An arginine on one of the target's helices marked this binding site, with leucines and a loop methionine following it in the chain. The target was a transcriptional regulator from Ralstonia mannitolilytica, and the binder was a nanobody, numbered here sequentially along its chain. All structures and binding effects described here were computed, and none was measured.

Target sequence: MVDFMRRITSLLSIEQQCLMFGKQCFMLVSMSKVDPQALEAIREAVEKVGGPSSLARLLMITPQMVTQWISEDEKRRRPVAAIHCPSIESATGISRKRLRPADWQRLWPELQEREGAAA

Starting nanobody: QVQLQESGGGLVQAGGSLRLSCAASGTTDNIDTMGWYRQAPGKERELVAGINRRGITIYADSVKGRFTISRDNAKNTVYLQMNSLKPEDTAVYYCAVVEGLSDDPDDWERYWGQGTQVTVSS

This is the structural model for those sequences.
Amino acid sequence: MVDFMRRITSLLSIEQQCLMFGKQCFMLVSMSKVDPQALEAIREAVEKVGGPSSLARLLMITPQMVTQWISEDEKRRRPVAAIHCPSIESATGISRKRLRPADWQRLWPELQEREGAAA
Amino acid sequence: QVQLQESGGGLVQAGGSLRLSCAASGTTDNIDTMGWYRQAPGKERELVAGINRRGITIYADSVKGRFTISRDNAKNTVYLQMNSLKPEDTAVYYCAVVEGLSDDPDDWERYWGQGTQVTVSS
Repeated sequence: MVDFMRRITSLLSIEQQCLMFGKQCFMLVSMSKVDPQALEAIREAVEKVGGPSSLARLLMITPQMVTQWISEDEKRRRPVAAIHCPSIESATGISRKRLRPADWQRLWPELQEREGAAA
Repeated sequence: QVQLQESGGGLVQAGGSLRLSCAASGTTDNIDTMGWYRQAPGKERELVAGINRRGITIYADSVKGRFTISRDNAKNTVYLQMNSLKPEDTAVYYCAVVEGLSDDPDDWERYWGQGTQVTVSS
């Protein structure tokens, strides 16, 4: 169980994996809470591009995925998919580190090297 | 209802440049987002660059600073200027378009080109 979750979360978005595995994925994802800083970041990003539909069209994803990222309902809320964070940063300037504050170091280890060298 | 015509692909040496074009025809009044995806053999299709109706652009990390997306709304054409090409950029490049401006995604349509091959030799 734990090894399965770790492998899935390293390469694909939680939402993509949930759609693949259905009800079983729902139980695992529902137990994690989105960081309030991440929620603020994605809401800021959505506002900058002109709304959830605008962001969804730009990323060529469903608007339901975006509305889950910004949802007021904690049970329906999902973390921003890691695969989309670089694109969101590119479009809005909202850092992927803010979008994924708990695990950006694992997702993008090259950013630690860049900051160490540049900082 | 939207038809896409891609051009500009081909074979180029590493460090060289190519410019891709994609012209949209048909019912084009409500095209919002235009962009480029690429797919190398055995890999998933990935975003390269996109641009929406208001000029907001996105780029993949791997092409940022080397590729530039632009669009001509009068011609309904999107361009991808690809500079400093690397062998890793070798792929089939697909033009992609989202038609639909409302907040109801049932009114949206996605269109894909047939793809144009870009090959970068070392």

In the starting model, the nanobody's CDR1 and CDR3 loops met that arginine, Arg57. CDR2 lay along the target's Val49, Leu58, Ser87, Ser90 and Ala91, while CDR3 and the framework shared the target's Met60.

## Trial 1: T33W

T33W rendered the binder far less potent in the prediction. Its Thr33, in CDR1, had rested against the target's Arg57 and Leu58, but with tryptophan the complex could not be modelled reliably. The large indole ring probably had no room there.

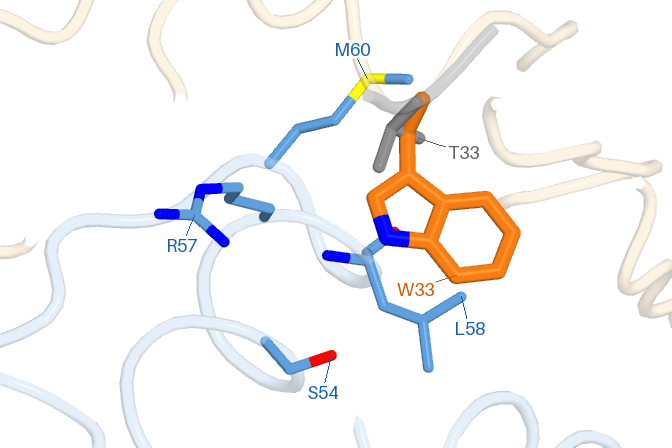
T33W beside the target's Arg57, Leu58 and Met60, with the old side chain gray, the new one orange and target residues blue. Throughout, dashed lines are the polar contacts of just the one model drawn; some don't hold up in repeat predictions, and the text doesn't count them.

## Trial 2: D32N

The bottom line on D32N was poorer predicted binding. Asparagine still touched the target's Arg57 from CDR1 but, being neutral, lost aspartate's salt bridge. Other contacts came and went, with the binder's Ile56 leaving the target's Val49 and Ala91. The missing charge was the likeliest cause.

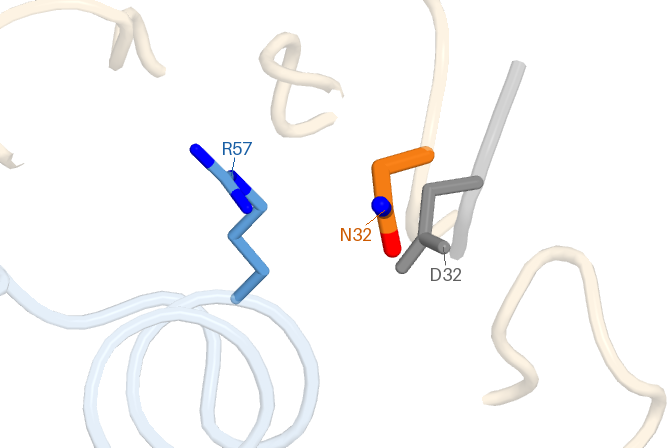
D32N beside the target's Arg57.

## Trial 3: I56F

Engineered into the best design so far, still the starting one, I56F greatly loosened predicted binding. In CDR2, isoleucine had spanned the target's Val49 and Ala91, whereas phenylalanine reached only Val49. Both are hydrophobic, so the flat ring's shape was probably the problem.

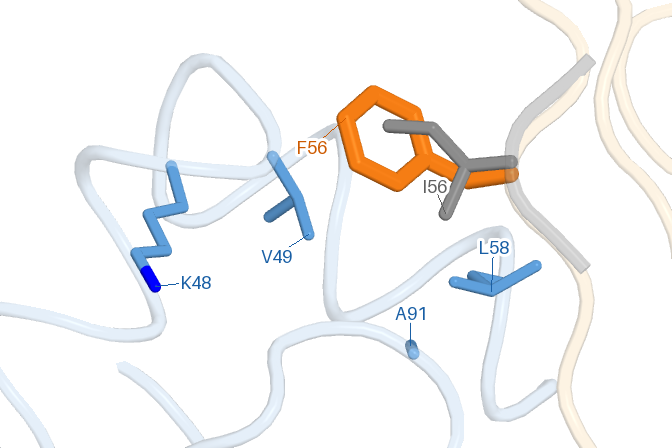
I56F with the target's Lys48, Val49, Leu58 and Ala91.

## Trial 4: P105M

P105M made the modelled binder more potent and was carried forward. Like proline, methionine lay against the target's Pro63, but the surrounding CDR3 contacts changed. The binder's Gly100 gained a hydrogen bond to the target's Arg57, Asp103 to Ser53, and Trp108 to the Ile61 backbone, although Trp108 left Ser53 and Ala56. Removing proline's backbone constraint may have let the loop settle better.

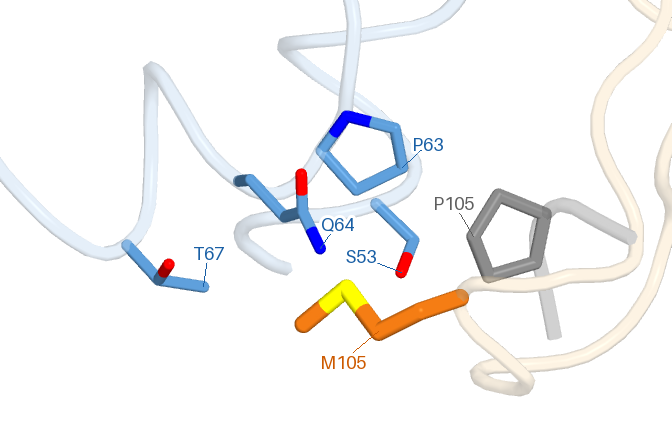
P105M near the target's Ser53, Pro63, Gln64 and Thr67.

## Trial 5: I58L

For I58L, the computed verdict was improved binding, and this change was also kept. The CDR2 side chain stayed against the target's Leu58, Ser87 and Ala91 while trading Leu59 for Ser90. The binder's Thr33 gained a hydrogen bond to the target's Arg57 backbone, and its Trp108 lost the one to Ile61. Leucine branches farther from the backbone than isoleucine, which perhaps suited this surface.

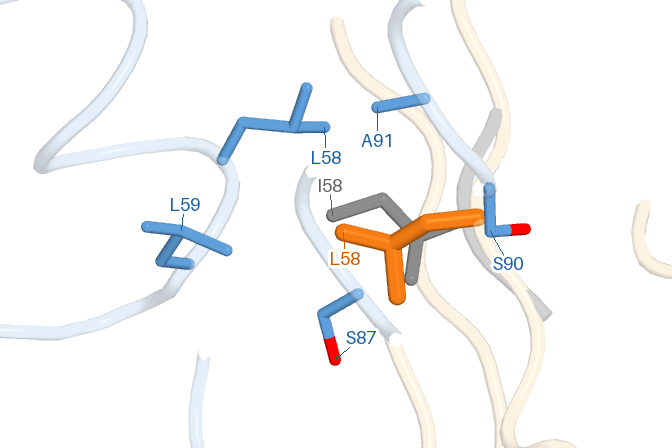
I58L among the target's Leu58, Leu59, Ser87, Ser90 and Ala91.

## Trial 6: D104Y

Introduced into the best design so far, D104Y loosened modelled binding. Asp104 in CDR3 had formed a backbone hydrogen bond with the target's Arg57, whereas tyrosine found no lasting contact. The binder's Thr33 also lost its bond to Arg57. A backbone bond can depend on loop shape, which the aspartate may have supported.

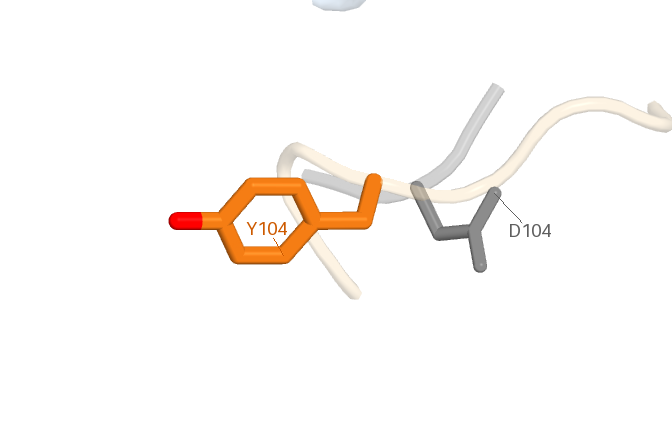
D104Y, with no target residue near enough to be drawn.

## Trial 7: V98W

V98W left the binder far less potent, by prediction. Valine in CDR3 had nestled against the target's Arg57 and Met60, and the tryptophan variant yielded no trustworthy binding arrangement. Crowding in the middle of the interface was a plausible explanation.

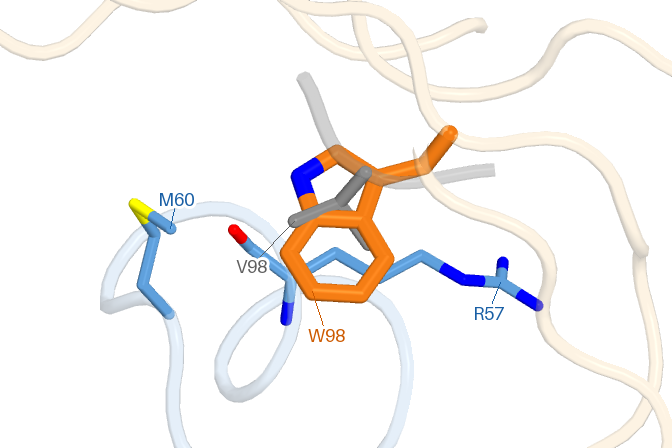
V98W beside the target's Arg57 and Met60.

## Trial 8: G100L

The upshot of G100L was improved predicted binding, so it joined P105M and I58L. Both glycine and leucine only grazed the target's Arg57. However, the binder's Met105 moved from Pro63 onto Arg57, adding a backbone hydrogen bond, and its Asp106 bonded to Ser53. The binder's Ile56 lost touch with the target's Leu58. Replacing flexible glycine probably helped indirectly, by reshaping CDR3.

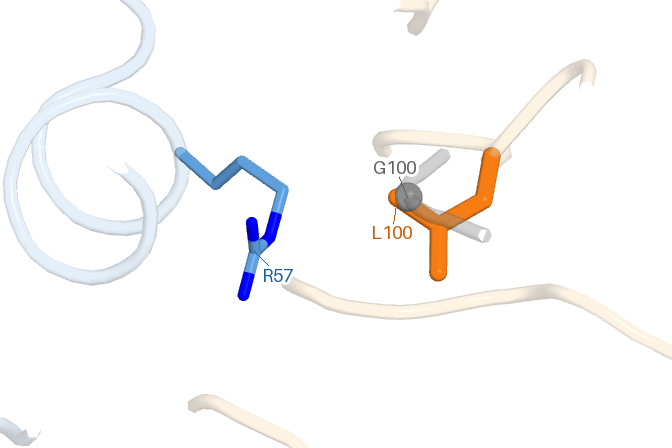
G100L near the target's Arg57.

## Trial 9: R54W

Built into the best design so far, R54W weakened computed binding. Arg54 in CDR2 had only brushed the target's Val49 and Gly50, and tryptophan made no consistent contact. So small a loss did not clearly explain the result.

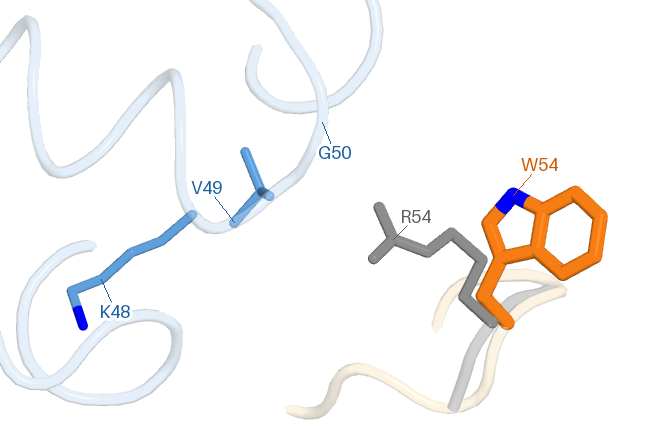
R54W near the target's Lys48, Val49 and Gly50.

## Trial 10: T33S

T33S rendered the binder neither more nor less potent in the model and was not kept. Serine's hydroxyl preserved the hydrogen bond to the target's Arg57 backbone, but threonine's close packing against Arg57, Leu58 and Met60 disappeared. That packing seemed dispensable while the bond remained.

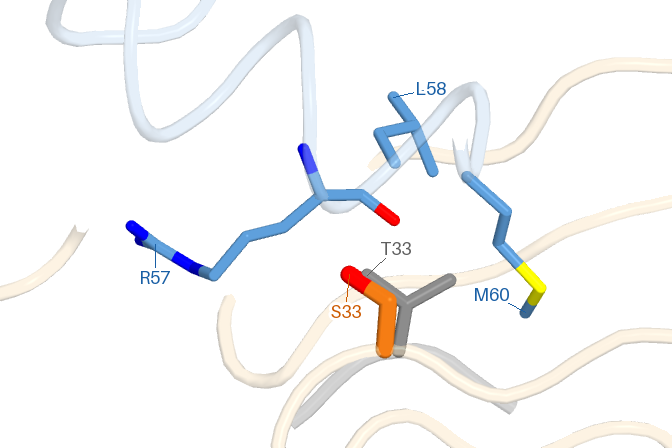
T33S beside the target's Arg57, Leu58 and Met60.

## Trial 11: Y59H

The bottom line on Y59H was essentially unaffected predicted binding, and tyrosine stayed. Both residues bonded to the target's Ser90 through the CDR2 backbone, which probably explained why exchanging the ring mattered little.

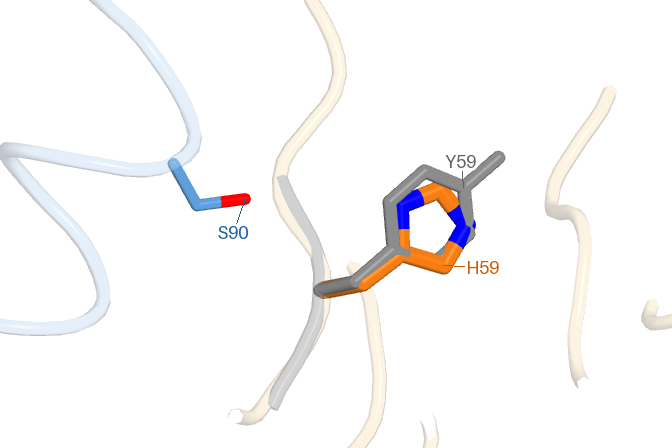
Y59H beside the target's Ser90.

## Trial 12: T33V

Engineered into the best design so far, T33V roughly preserved modelled binding and was not adopted. Valine has threonine's shape without its hydroxyl. It still touched the target's Arg57 and Leu58 but lost the hydrogen bond and the Met60 contact, and the binder's Met105 no longer lay against Arg57. Taken with serine, this suggested that either bonding or packing could suffice.

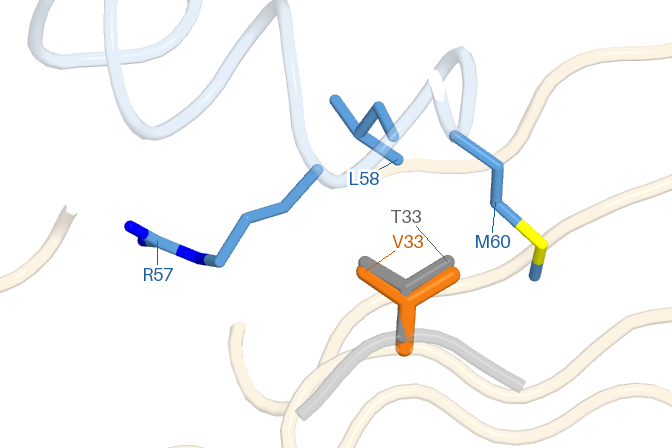
T33V beside the target's Arg57, Leu58 and Met60.

## Trial 13: T33I

T33I made the predicted binder far less potent. Threonine's contacts with the target's Arg57, Leu58 and Met60 gave way to a complex too uncertain to interpret. Isoleucine is just one carbon larger than the tolerated valine, pointing to a tight size limit.

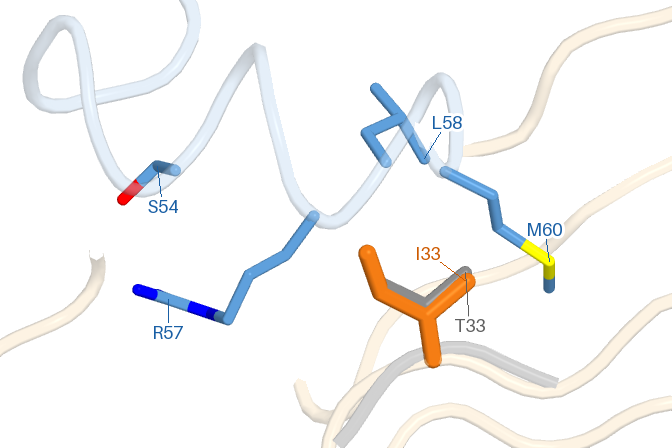
T33I, laid onto the earlier design's pose, with the target's Ser54, Arg57, Leu58 and Met60.

## Trial 14: T33L

For T33L, the computed result was much poorer binding. Where threonine had bonded to the target's Arg57 and touched Leu58 and Met60, leucine gave no dependable model. Since leucine and isoleucine branch differently yet fared alike, bulk was the likely obstacle.

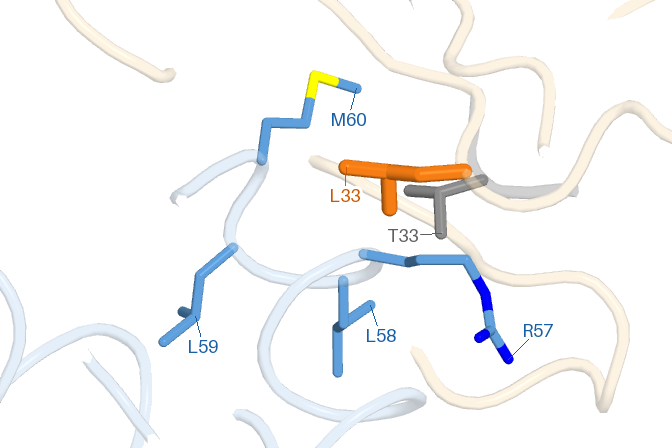
T33L, laid onto the earlier design's pose, with the target's Arg57, Leu58, Leu59 and Met60.

## Trial 15: T57S

Placed in the best design so far, T57S left predicted binding about the same and was not retained. Both side chains at this CDR2 position only skimmed the target's Ser90 and Ala91, so the lost methyl group apparently contributed little.

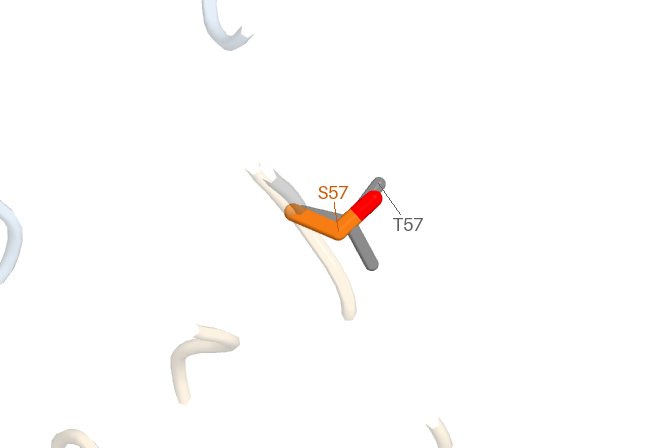
T57S, with no target residue near enough to be drawn.

## The final design and the target's preferences

The best design overall combined I58L, G100L and P105M. It was predicted to bind far better than the starting nanobody, with a confidently modelled interface.

Final nanobody: QVQLQESGGGLVQAGGSLRLSCAASGTTDNIDTMGWYRQAPGKERELVAGINRRGITLYADSVKGRFTISRDNAKNTVYLQMNSLKPEDTAVYYCAVVELLSDDMDDWERYWGQGTQVTVSS

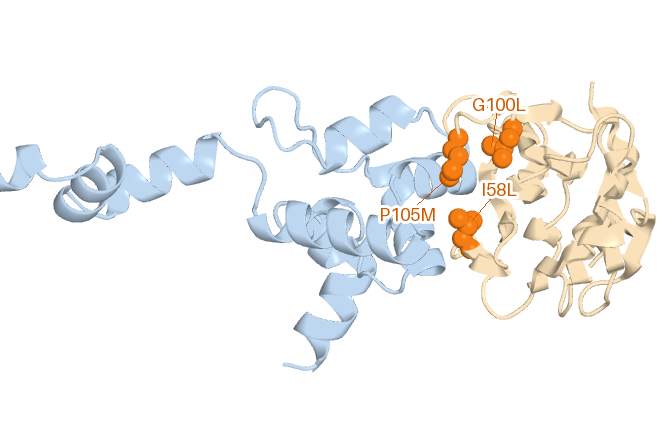
The whole final complex, with the target pale blue, the binder pale orange and the side chains that differ from the start as orange spheres.

The predictions favored a binder that surrounded the target's Arg57, offering a negative charge at binder position 32, a small side chain at 33 (threonine, serine or valine) and compact valine at 98. Elsewhere in CDR3, they favored leucine at 100, aspartate at 104 and methionine at 105, probably for their effects on loop shape. The binder's Tyr37, Ala96, Trp108 and Arg110 lined the target's Met60, and its Asp61 paired with the target's Arg96, though these positions were never varied.

In CDR2, the predictions favored branched aliphatic side chains: isoleucine at 56 against the target's Val49 and Ala91, and leucine at 58 against the target's Leu58, Ser87, Ser90 and Ala91. Binder positions 57 and 59 tolerated the conservative changes tried. The models argued against neutralizing Asp32, putting anything larger than threonine or valine at 33, and adding bulky aromatic rings at 54, 56, 98 or 104.